The site on FlaR, a DNA topology modulation protein from Bacillales, posed a problem of mixed chemistry. Aliphatic and aromatic side chains lay among acids, bases and amides, on a surface built from both helices and loops. A binder had to cover the greasy parts without stranding polar groups that would otherwise be satisfied by water.

Target sequence: MIGIIPNKIHIIGSVGSGKTTLARNLSSKLSIPYYELDNVVWKRHKSGDIRRTDEERDEYLDKIIRSDRWIIEGAHNHIWVFKSFQNADLIIFLDTPYMKRIIRIIKRFFLQKMGFEKANYTPTIKMLIKMFEWNAGFEKQSKPMILNMLRQDDIKFLILKDNSSTSWKL

Starting nanobody (VHH): QVQLQESGGGLVEAGGSLRLSCLGSGLTVSRYSMGWFRQAPGKEREFVASISGGSGSTNYADSVKGRFTISRDNAKNTVYLQMSSLKPEDTAVYYCAGDVSPNGPVWGQGTQVTVSS

A model of the two together, with the target as the first chain:
């Protein structure tokens, strides 16, 4: 039998896992707004993105969580995010294989380069290296903590290996 | 240099109470999300409680709701965990953490809490 449709979903996954695509697809199917944690950390501005202060960031997340229906996606091993986990009806851990995440990061790098900038300098190489570092840190530090949290009582969760439509039929 | 120092751990009988303290140095604890985590022998470190920077809103693991209270005293730059109705399952090393760095939380050294039956 089809279960209860969740109102408050948090999607966890490393960079390159496909978590944003999953969030967008679920948002469309369930008619629930989605939020990227990167947009909670950063204000989008014409002259360049501005990092919110910790107080502003926490207040913005509180505003989202107080709403009746939400999808949040992000892979953060930070205390300020845990209130989202505790308020979610469903936590989805998108545990995409490491090599698949690496390939996606590389593909995204080249697609962004072709879509955003002329190919006459390399200032984004530092960001690519950083994404690999974040991805490795996710496997070593974040993943064990997430798996332990998911085993706590009263947490409803799904662990998915990819973001295909067959993996998230709700 | 940012440092967090836990204190107040010890041996307590089941049903008893204990108050842990986390003193911040090199940071203003009220500006950051602060939390308590615990690690029992042979287990992964798990979330216990948090208090938001700014608003001061609190959040608790289901296993401690109604028994534990997180708070802060801004004048003393200290975060507290008041533990009541303690159970042997609460036995662990308790860690204070703060979201001071963009690369993850800064952790204290930990304080042992042992609950005897």
């Amino acid at each position: 039998m089809i279960g209860i449709i969740p109102n408050k979903i948090h999607i966890i996954g490393s960079v390159g896992s496909g978590k944003t695509t999953l969030a967008r697809n679920l948002s469309s199917k369930l008619s629930i707004p989605y939020y990227e944690l990167d947009n909670v950390v950063w204000k989008r501005h014409k002259s360049g993105d501005i990092r919110r202060t910790d107080e502003e960031r926490d207040e913005y997340l509180d505003k989202i969580i107080r709403s009746d229906r939400w999808i949040i996606e992000g892979a953060h091993n930070h205390i300020w995010v845990f209130k989202s986990f505790q308020n979610a009806d469903l936590i989805i851990f998108l545990d995409t294989p490491y090599m698949k995440r690496i390939i996606r990061i590389i593909k995204r790098f080249f697609l962004q380069k072709m879509g955003f900038e002329k190919a006459n300098y390399t200032p984004t190489i530092k960001m690519l290296i950083k994404m690999f570092e974040w991805n490795a840190g996710f496997e070593k530090q974040s993943k064990p903590m997430i798996l332990n949290m998911l085993r706590q009582d009263d947490i409803k969760f799904l662990i998915l290996k990819d973001n295909s439509s067959t993996s998230w039929k709700l | 240099q940012v440092q967090l120092q836990e204190s107040g751990g010890g041996l307590v009988e089941a049903g008893g109470s204990l108050r842990l303290s986390c003193l911040g140095s090199g940071l203003t604890v009220s500006r950051y999300s602060m939390g308590w985590f615990r690690q029992a022998p042979g287990k992964e470190r798990e979330f216990v409680a948090s208090i938001s920077g700014g608003s001061g809103s609190t959040n608790y693991a289901d296993s401690v709701k109604g028994r534990f209270t997180i708070s802060r005293d801004n004048a003393k730059n200290t975060v507290y965990l008041q533990m009541s109705s303690l159970k042997p399952e609460d036995t662990a090393v308790y860690y204070c953490a703060g979201d001071v760095s963009p690369n993850g939380p800064v952790w204290g050294q930990g304080t042992q809490v042992t609950v005897s039956s």

Residues are numbered sequentially along each chain, without an antibody numbering scheme. All structures and binding outcomes here were computed, and none was checked by experiment.

In the starting model, the binder's framework residues Phe37 and Phe47 lay against the target's Phe82, while its CDR2 reached the target's Lys83. The binder's CDR1 and CDR3 gathered around the target's His78, Ile79 and Trp80. Each step made one swap in the working design, the best design up to that point.

## Step 1: P105M

The P105M swap in CDR3 was predicted to underperform the starting design. The binder's Pro105 had rested against the target's Ile79, and with methionine there the complex could not be modelled with confidence. Methionine is also hydrophobic, but it lacks the ring that restricts proline's backbone, so the loop may have lost some of its shape. Proline stayed.

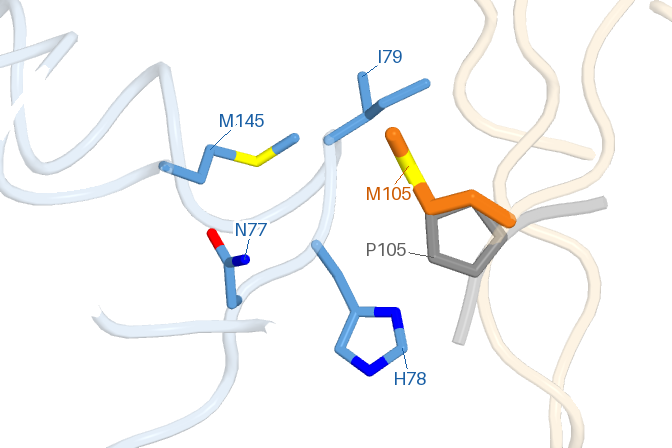
The P105M swap near the target's Asn77, His78, Ile79 and Met145, with the old side chain in gray, the new one in orange and target residues in blue. Only one of the repeated predictions is pictured each time, with dashes for its possible hydrogen bonds; the text goes by what most predictions agree on, which may be fewer bonds.

## Step 2: N103Y

N103Y, also in CDR3, probably left the binder holding the target more tightly, going by the prediction. Asn103 had only grazed the target's His78. Tyrosine lay against the target's Trp134, Gly137 and Gln141 and hydrogen bonded to the backbone of Glu133, while its own backbone bonded to Ser142. The binder's Ser101 and Gly104 also gained backbone hydrogen bonds to the target's His78, although the binder's Asn59 came away from Lys83.

A glycine in a helix leaves room for a flat ring, which may explain why tyrosine suited this patch of the target. The variant became the working design.

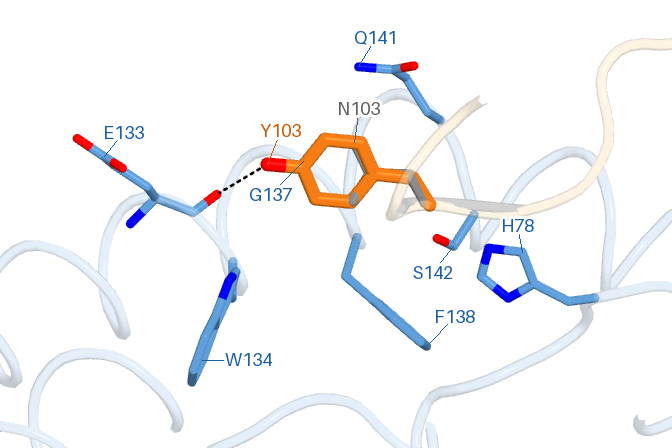
N103Y with the target's His78, Glu133, Trp134, Gly137, Gln141 and Ser142, the old binder superimposed on the new pose.

## Step 3: Y103L

Against the working design, the Y103L variant lost on predicted affinity. Leucine only brushed the target's Asn77, Trp134 and Gln141, and the hydrogen bonds to Glu133 and Ser142 disappeared. The binder's Ser101 and Gly104 let go of the target's His78, and the return of Asn59 to Lys83 did not compensate. Hydrophobicity alone seemed insufficient without tyrosine's reach and hydroxyl, and Tyr103 was kept.

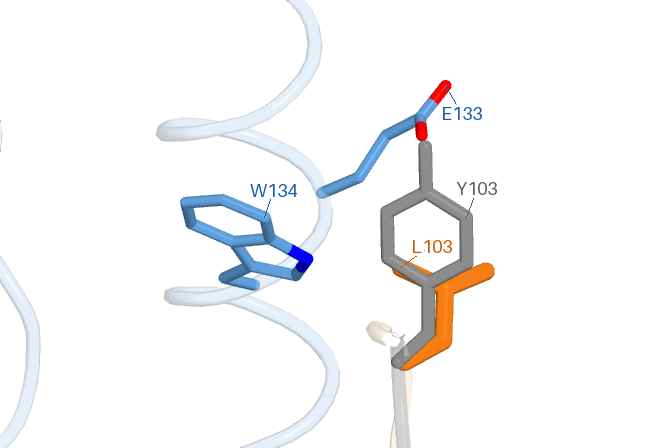
Y103L beside the target's Glu133 and Trp134, the old binder superimposed on the new pose.

## Step 4: P105I

With P105I, the binder was predicted to fall far short of the working design. By then Pro105 sat against the target's His78, Ile79 and Met145, and isoleucine gave no reliable pose. As with methionine, a larger hydrophobic residue could not stand in for proline, which suggested that the compact ring or its backbone constraint mattered. The swap was dropped.

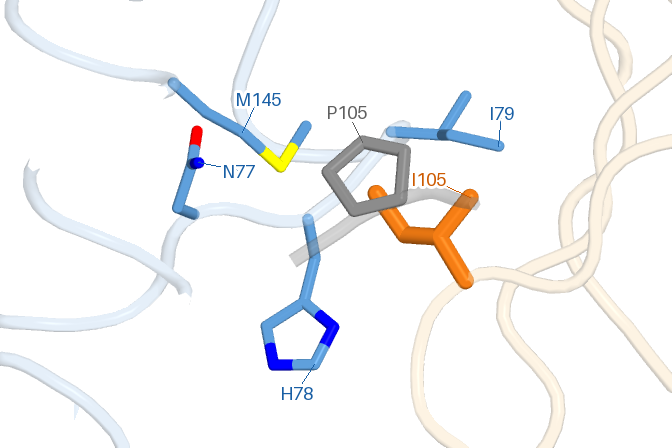
P105I with the target's Asn77, His78, Ile79 and Met145.

## Step 5: S50V

S50V, in CDR2, was expected to leave the binder gripping the target much less tightly. Ser50 had been at the edge of contact with the target's Ile79. Valine might look a natural partner for isoleucine, yet the variant had no trustworthy pose. Its branching close to the backbone or its lack of a polar group could have been responsible, but there were no new contacts to judge by. Serine remained.

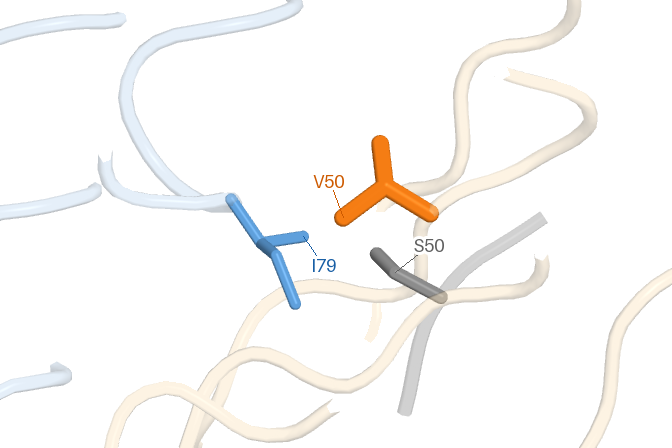
S50V next to the target's Ile79.

## Step 6: D99K

The CDR3 variant D99K lost heavily to the working design on computed affinity. Asp99 had nestled against the target's His78 and Ile79 and hydrogen bonded to the backbone of Ile79 and Trp80. With lysine, the placement of the binder became uncertain. A short carboxylate is well suited to accepting hydrogen bonds from backbone NH groups, whereas lysine's long, positive side chain can only donate them. The swap probably removed an anchor, and it was discarded.

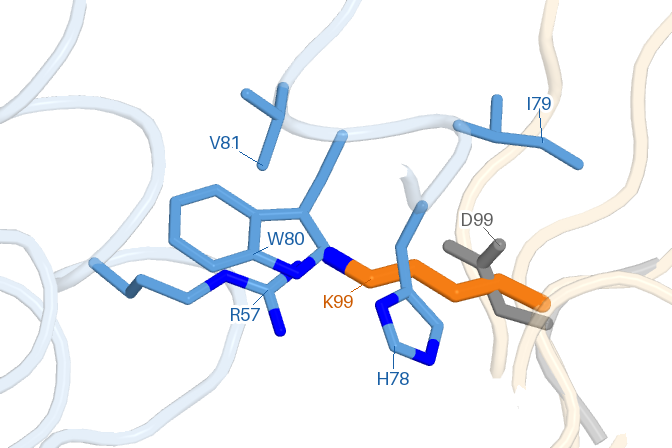
D99K with the target's Arg57, His78, Ile79, Trp80 and Val81, the variant superimposed on the earlier design's pose.

## Step 7: G98F

G98F, at the base of CDR3, was predicted to underperform the working design by a wide margin. Gly98 had made only glancing contact with the target's Ile79, and no dependable complex emerged with phenylalanine. There may have been no room for a ring, or the loop may have needed glycine's backbone freedom. Gly98 was retained.

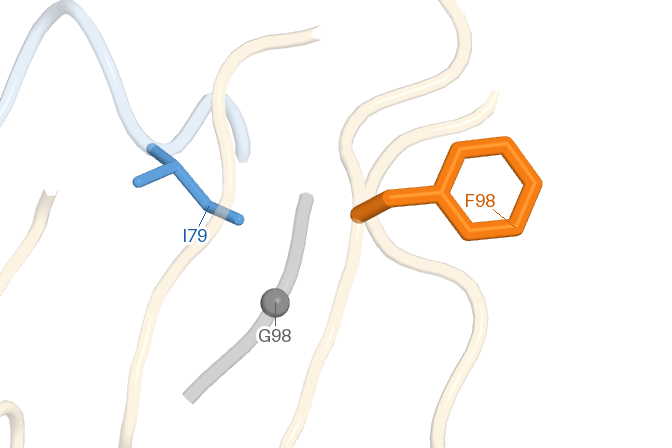
G98F next to the target's Ile79.

## Step 8: S50D

In the prediction, S50D left the binder holding the target about as tightly as before. Aspartate made fuller contact with the target's Ile79 than serine had, and the binder's Ser52 gained a hydrogen bond to the target's Asp58. The cost of placing a charge beside a hydrocarbon may have offset those gains. Taken with S50V, this suggested that the position tolerated small polar residues better than a branched nonpolar one. The working design kept Ser50.

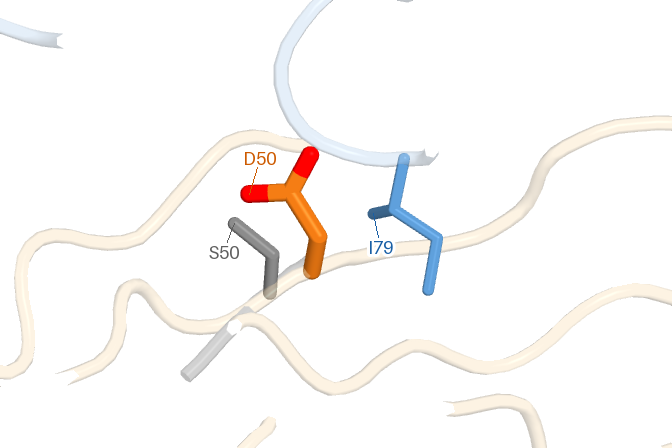
S50D next to the target's Ile79.

## Step 9: S101R

Against the working design, the CDR3 variant S101R lost badly on predicted affinity. Arginine preserved serine's backbone hydrogen bond to the target's His78 and added no contact of its own, while the binder's Pro105 slipped off the target's Ile79. That hinted at a shifted loop, but the contacts did not account for so large a drop. The swap was set aside.

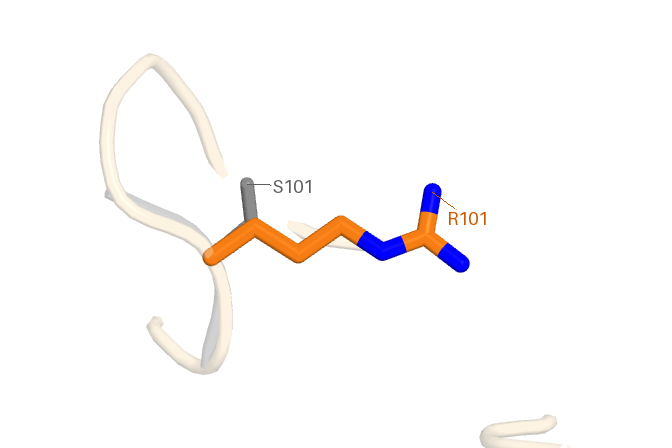
S101R, the old binder superimposed on the new pose, with no target residue close enough to be drawn.

## Step 10: G104S

The G104S swap in CDR3 was computed to underperform the working design. Serine kept glycine's backbone hydrogen bond to the target's His78, and the binder's Pro102 gained one to the same residue. However, the neighboring Tyr103 lost its contact with the target's Gln141 and its backbone bond to Ser142. Glycine probably allowed the loop geometry that seated the tyrosine, and it stayed.

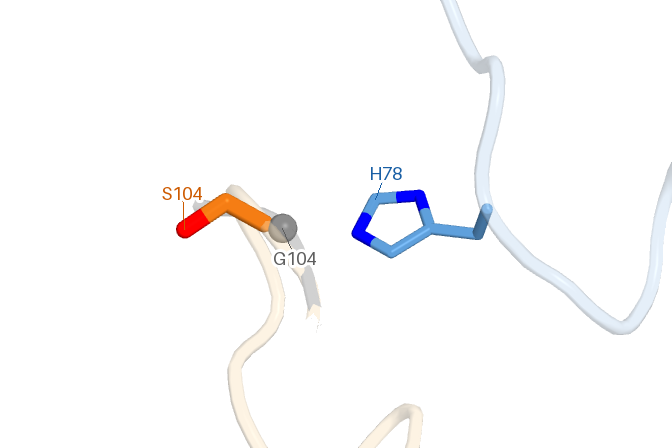
G104S beside the target's His78, the old binder superimposed on the new pose.

## Step 11: S33Y

S33Y, in CDR1, was predicted to leave the binder gripping the target far more tightly. Ser33 had scarcely reached the target's Asp54, Arg57 and Ile79. Tyrosine pressed against Asp54, Asp58, Ile79 and Trp80 and hydrogen bonded to Asp58. The binder's Gly53 also gained a backbone hydrogen bond to the target's Asp54, while its Phe47 stopped packing against Gln86.

Here an acidic helix of the target met a hydrophobic patch, and tyrosine appeared to serve both, offering a hydroxyl to one and a ring to the other. The working design now carried S33Y and N103Y.

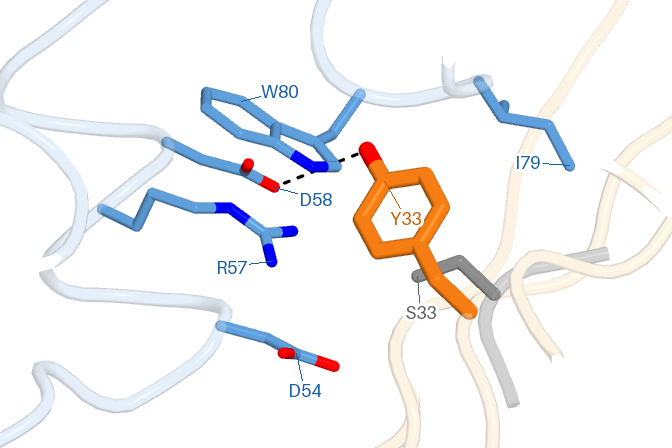
S33Y among the target's Asp54, Arg57, Asp58, Ile79 and Trp80.

## Step 12: Y103H

The Y103H variant lost to the working design by a large margin in modelled affinity. Of tyrosine's contacts along the target's Glu133 to Ser142 stretch, histidine retained only the packing against Gln141. The binder's Gly53 also lost its bond to the target's Asp54. Although aromatic, histidine is shorter and more polar, and it probably could not span the patch. Tyrosine was kept.

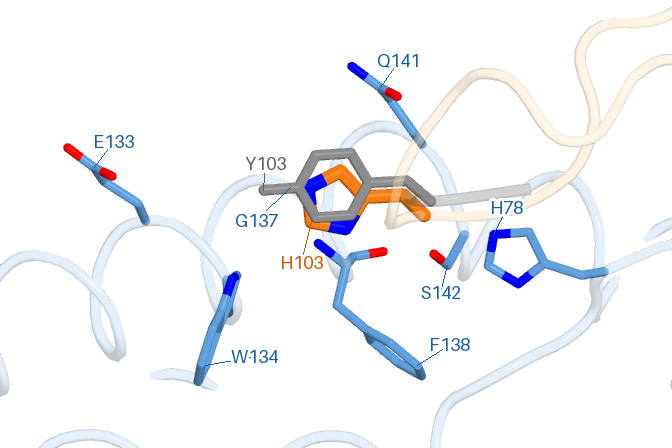
Y103H with the target's His78, Glu133, Trp134, Gly137, Gln141 and Ser142.

## Step 13: S52G

S52G, in CDR2, was predicted to roughly match the working design. Ser52 had leaned on the target's Asp54 and hydrogen bonded to Glu55, whereas glycine only skimmed Asp54. The lost bond apparently contributed little, perhaps because water could replace it. With no clear gain, the swap was not carried forward.

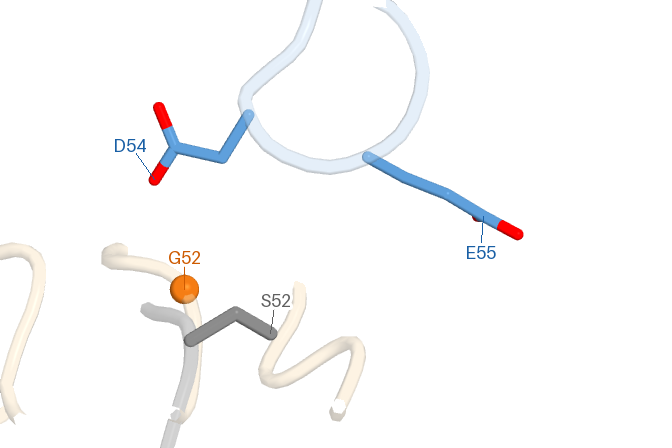
S52G beside the target's Asp54 and Glu55.

## Step 14: G35A

G35A, at the end of CDR1, probably left the binder holding the target about as tightly, according to the model. Alanine turned a marginal contact with the target's Ile79 into proper packing, and the binder's Trp107 gained contact with the target's Phe82. Meanwhile the binder's Tyr33 lost its hydrogen bond to Asp58 and its packing against Asp58 and Trp80. The gains and losses seemed to cancel, and Gly35 remained.

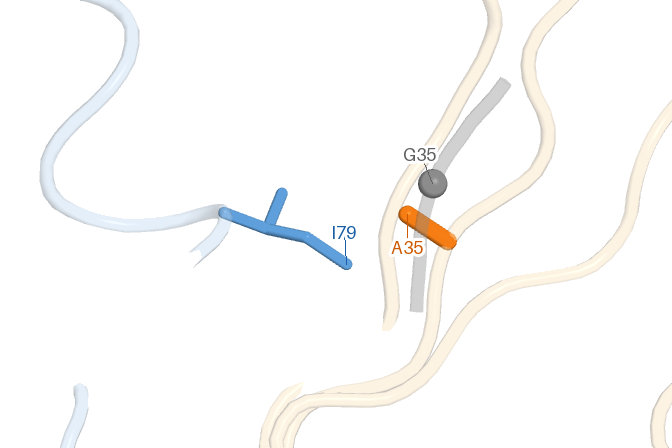
G35A next to the target's Ile79.

## Step 15: G53R

Against the working design, the CDR2 variant G53R won on predicted affinity. Arginine kept glycine's backbone hydrogen bond to the target's Asp54, and it also packed against that residue and formed a salt bridge with it. This brought a positive charge close to the target's Arg51 and Arg57, but the attraction and added packing apparently outweighed the repulsion. G53R joined the working design.

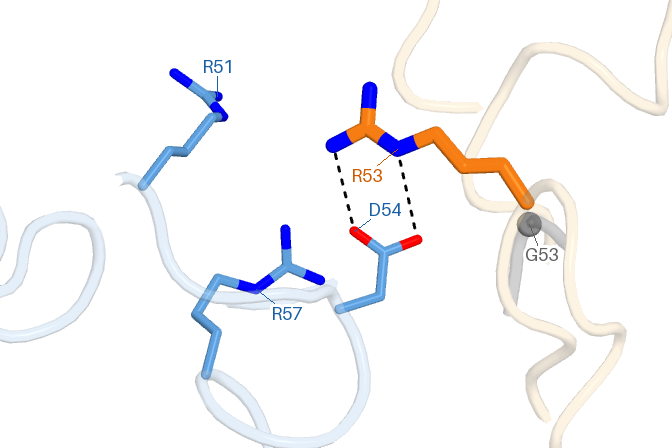
G53R with the target's Arg51, Asp54 and Arg57.

## Step 16: Y103L

Y103L, now made alongside Tyr33 and Arg53, was predicted to underperform the working design. This time leucine held on to the packing against the target's Gly137 and Gln141 and the backbone bond to Ser142. It still lacked tyrosine's contact with Trp134 and its hydrogen bond to the Glu133 backbone, which suggested that the far end of the ring and its hydroxyl mattered. Tyr103 stayed.

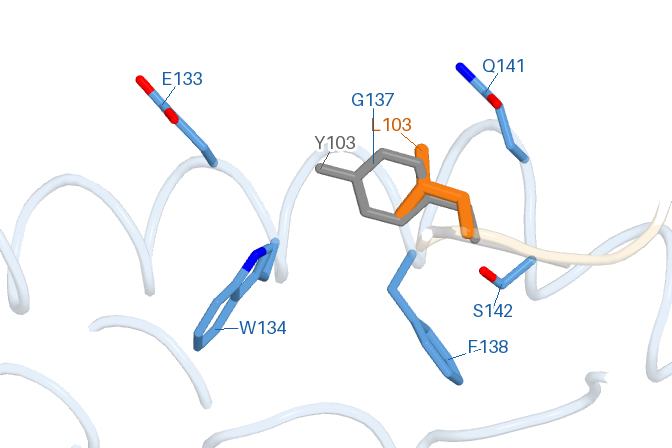
Y103L with the target's Glu133, Trp134, Gly137, Phe138, Gln141 and Ser142.

## The resulting design

The best design overall carried S33Y, G53R and N103Y. It was predicted to bind far better than the starting nanobody, and its interface was modelled with confidence.

Final sequence: QVQLQESGGGLVEAGGSLRLSCLGSGLTVSRYYMGWFRQAPGKEREFVASISRGSGSTNYADSVKGRFTISRDNAKNTVYLQMSSLKPEDTAVYYCAGDVSPYGPVWGQGTQVTVSS

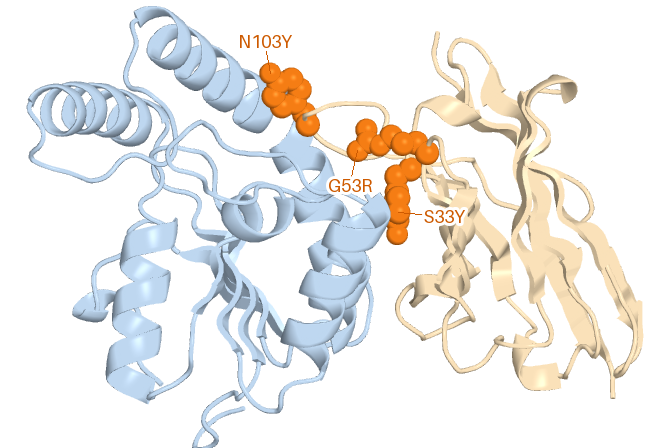
The whole final complex, with the target in pale blue, the binder in pale orange and the side chains changed by S33Y, G53R and N103Y as orange spheres.

## What the predictions favored

The target's Ile79 was the hub of the interface, surrounded by the binder's Tyr33, Phe37, Ala97, Asp99, Pro105 and Trp107. The predictions favored an aspartate at binder position 99 to meet the backbone of the target's Ile79 and Trp80, with a tyrosine to either side of this core. Tyr33 linked the hydrophobic patch to the target's Asp58, and Tyr103 lay along the helix from Glu133 to Ser142. Against the target's Asp54, they favored an arginine at binder position 53.

They also favored leaving the binder's Gly98, Ser101, Gly104 and Pro105 alone, probably to preserve the shape of CDR3. The changes to avoid were added bulk at those positions, lysine at 99, leucine or histidine at 103, and valine at 50. Alanine at 35, aspartate at 50 and glycine at 52 were tolerated but brought no clear predicted benefit.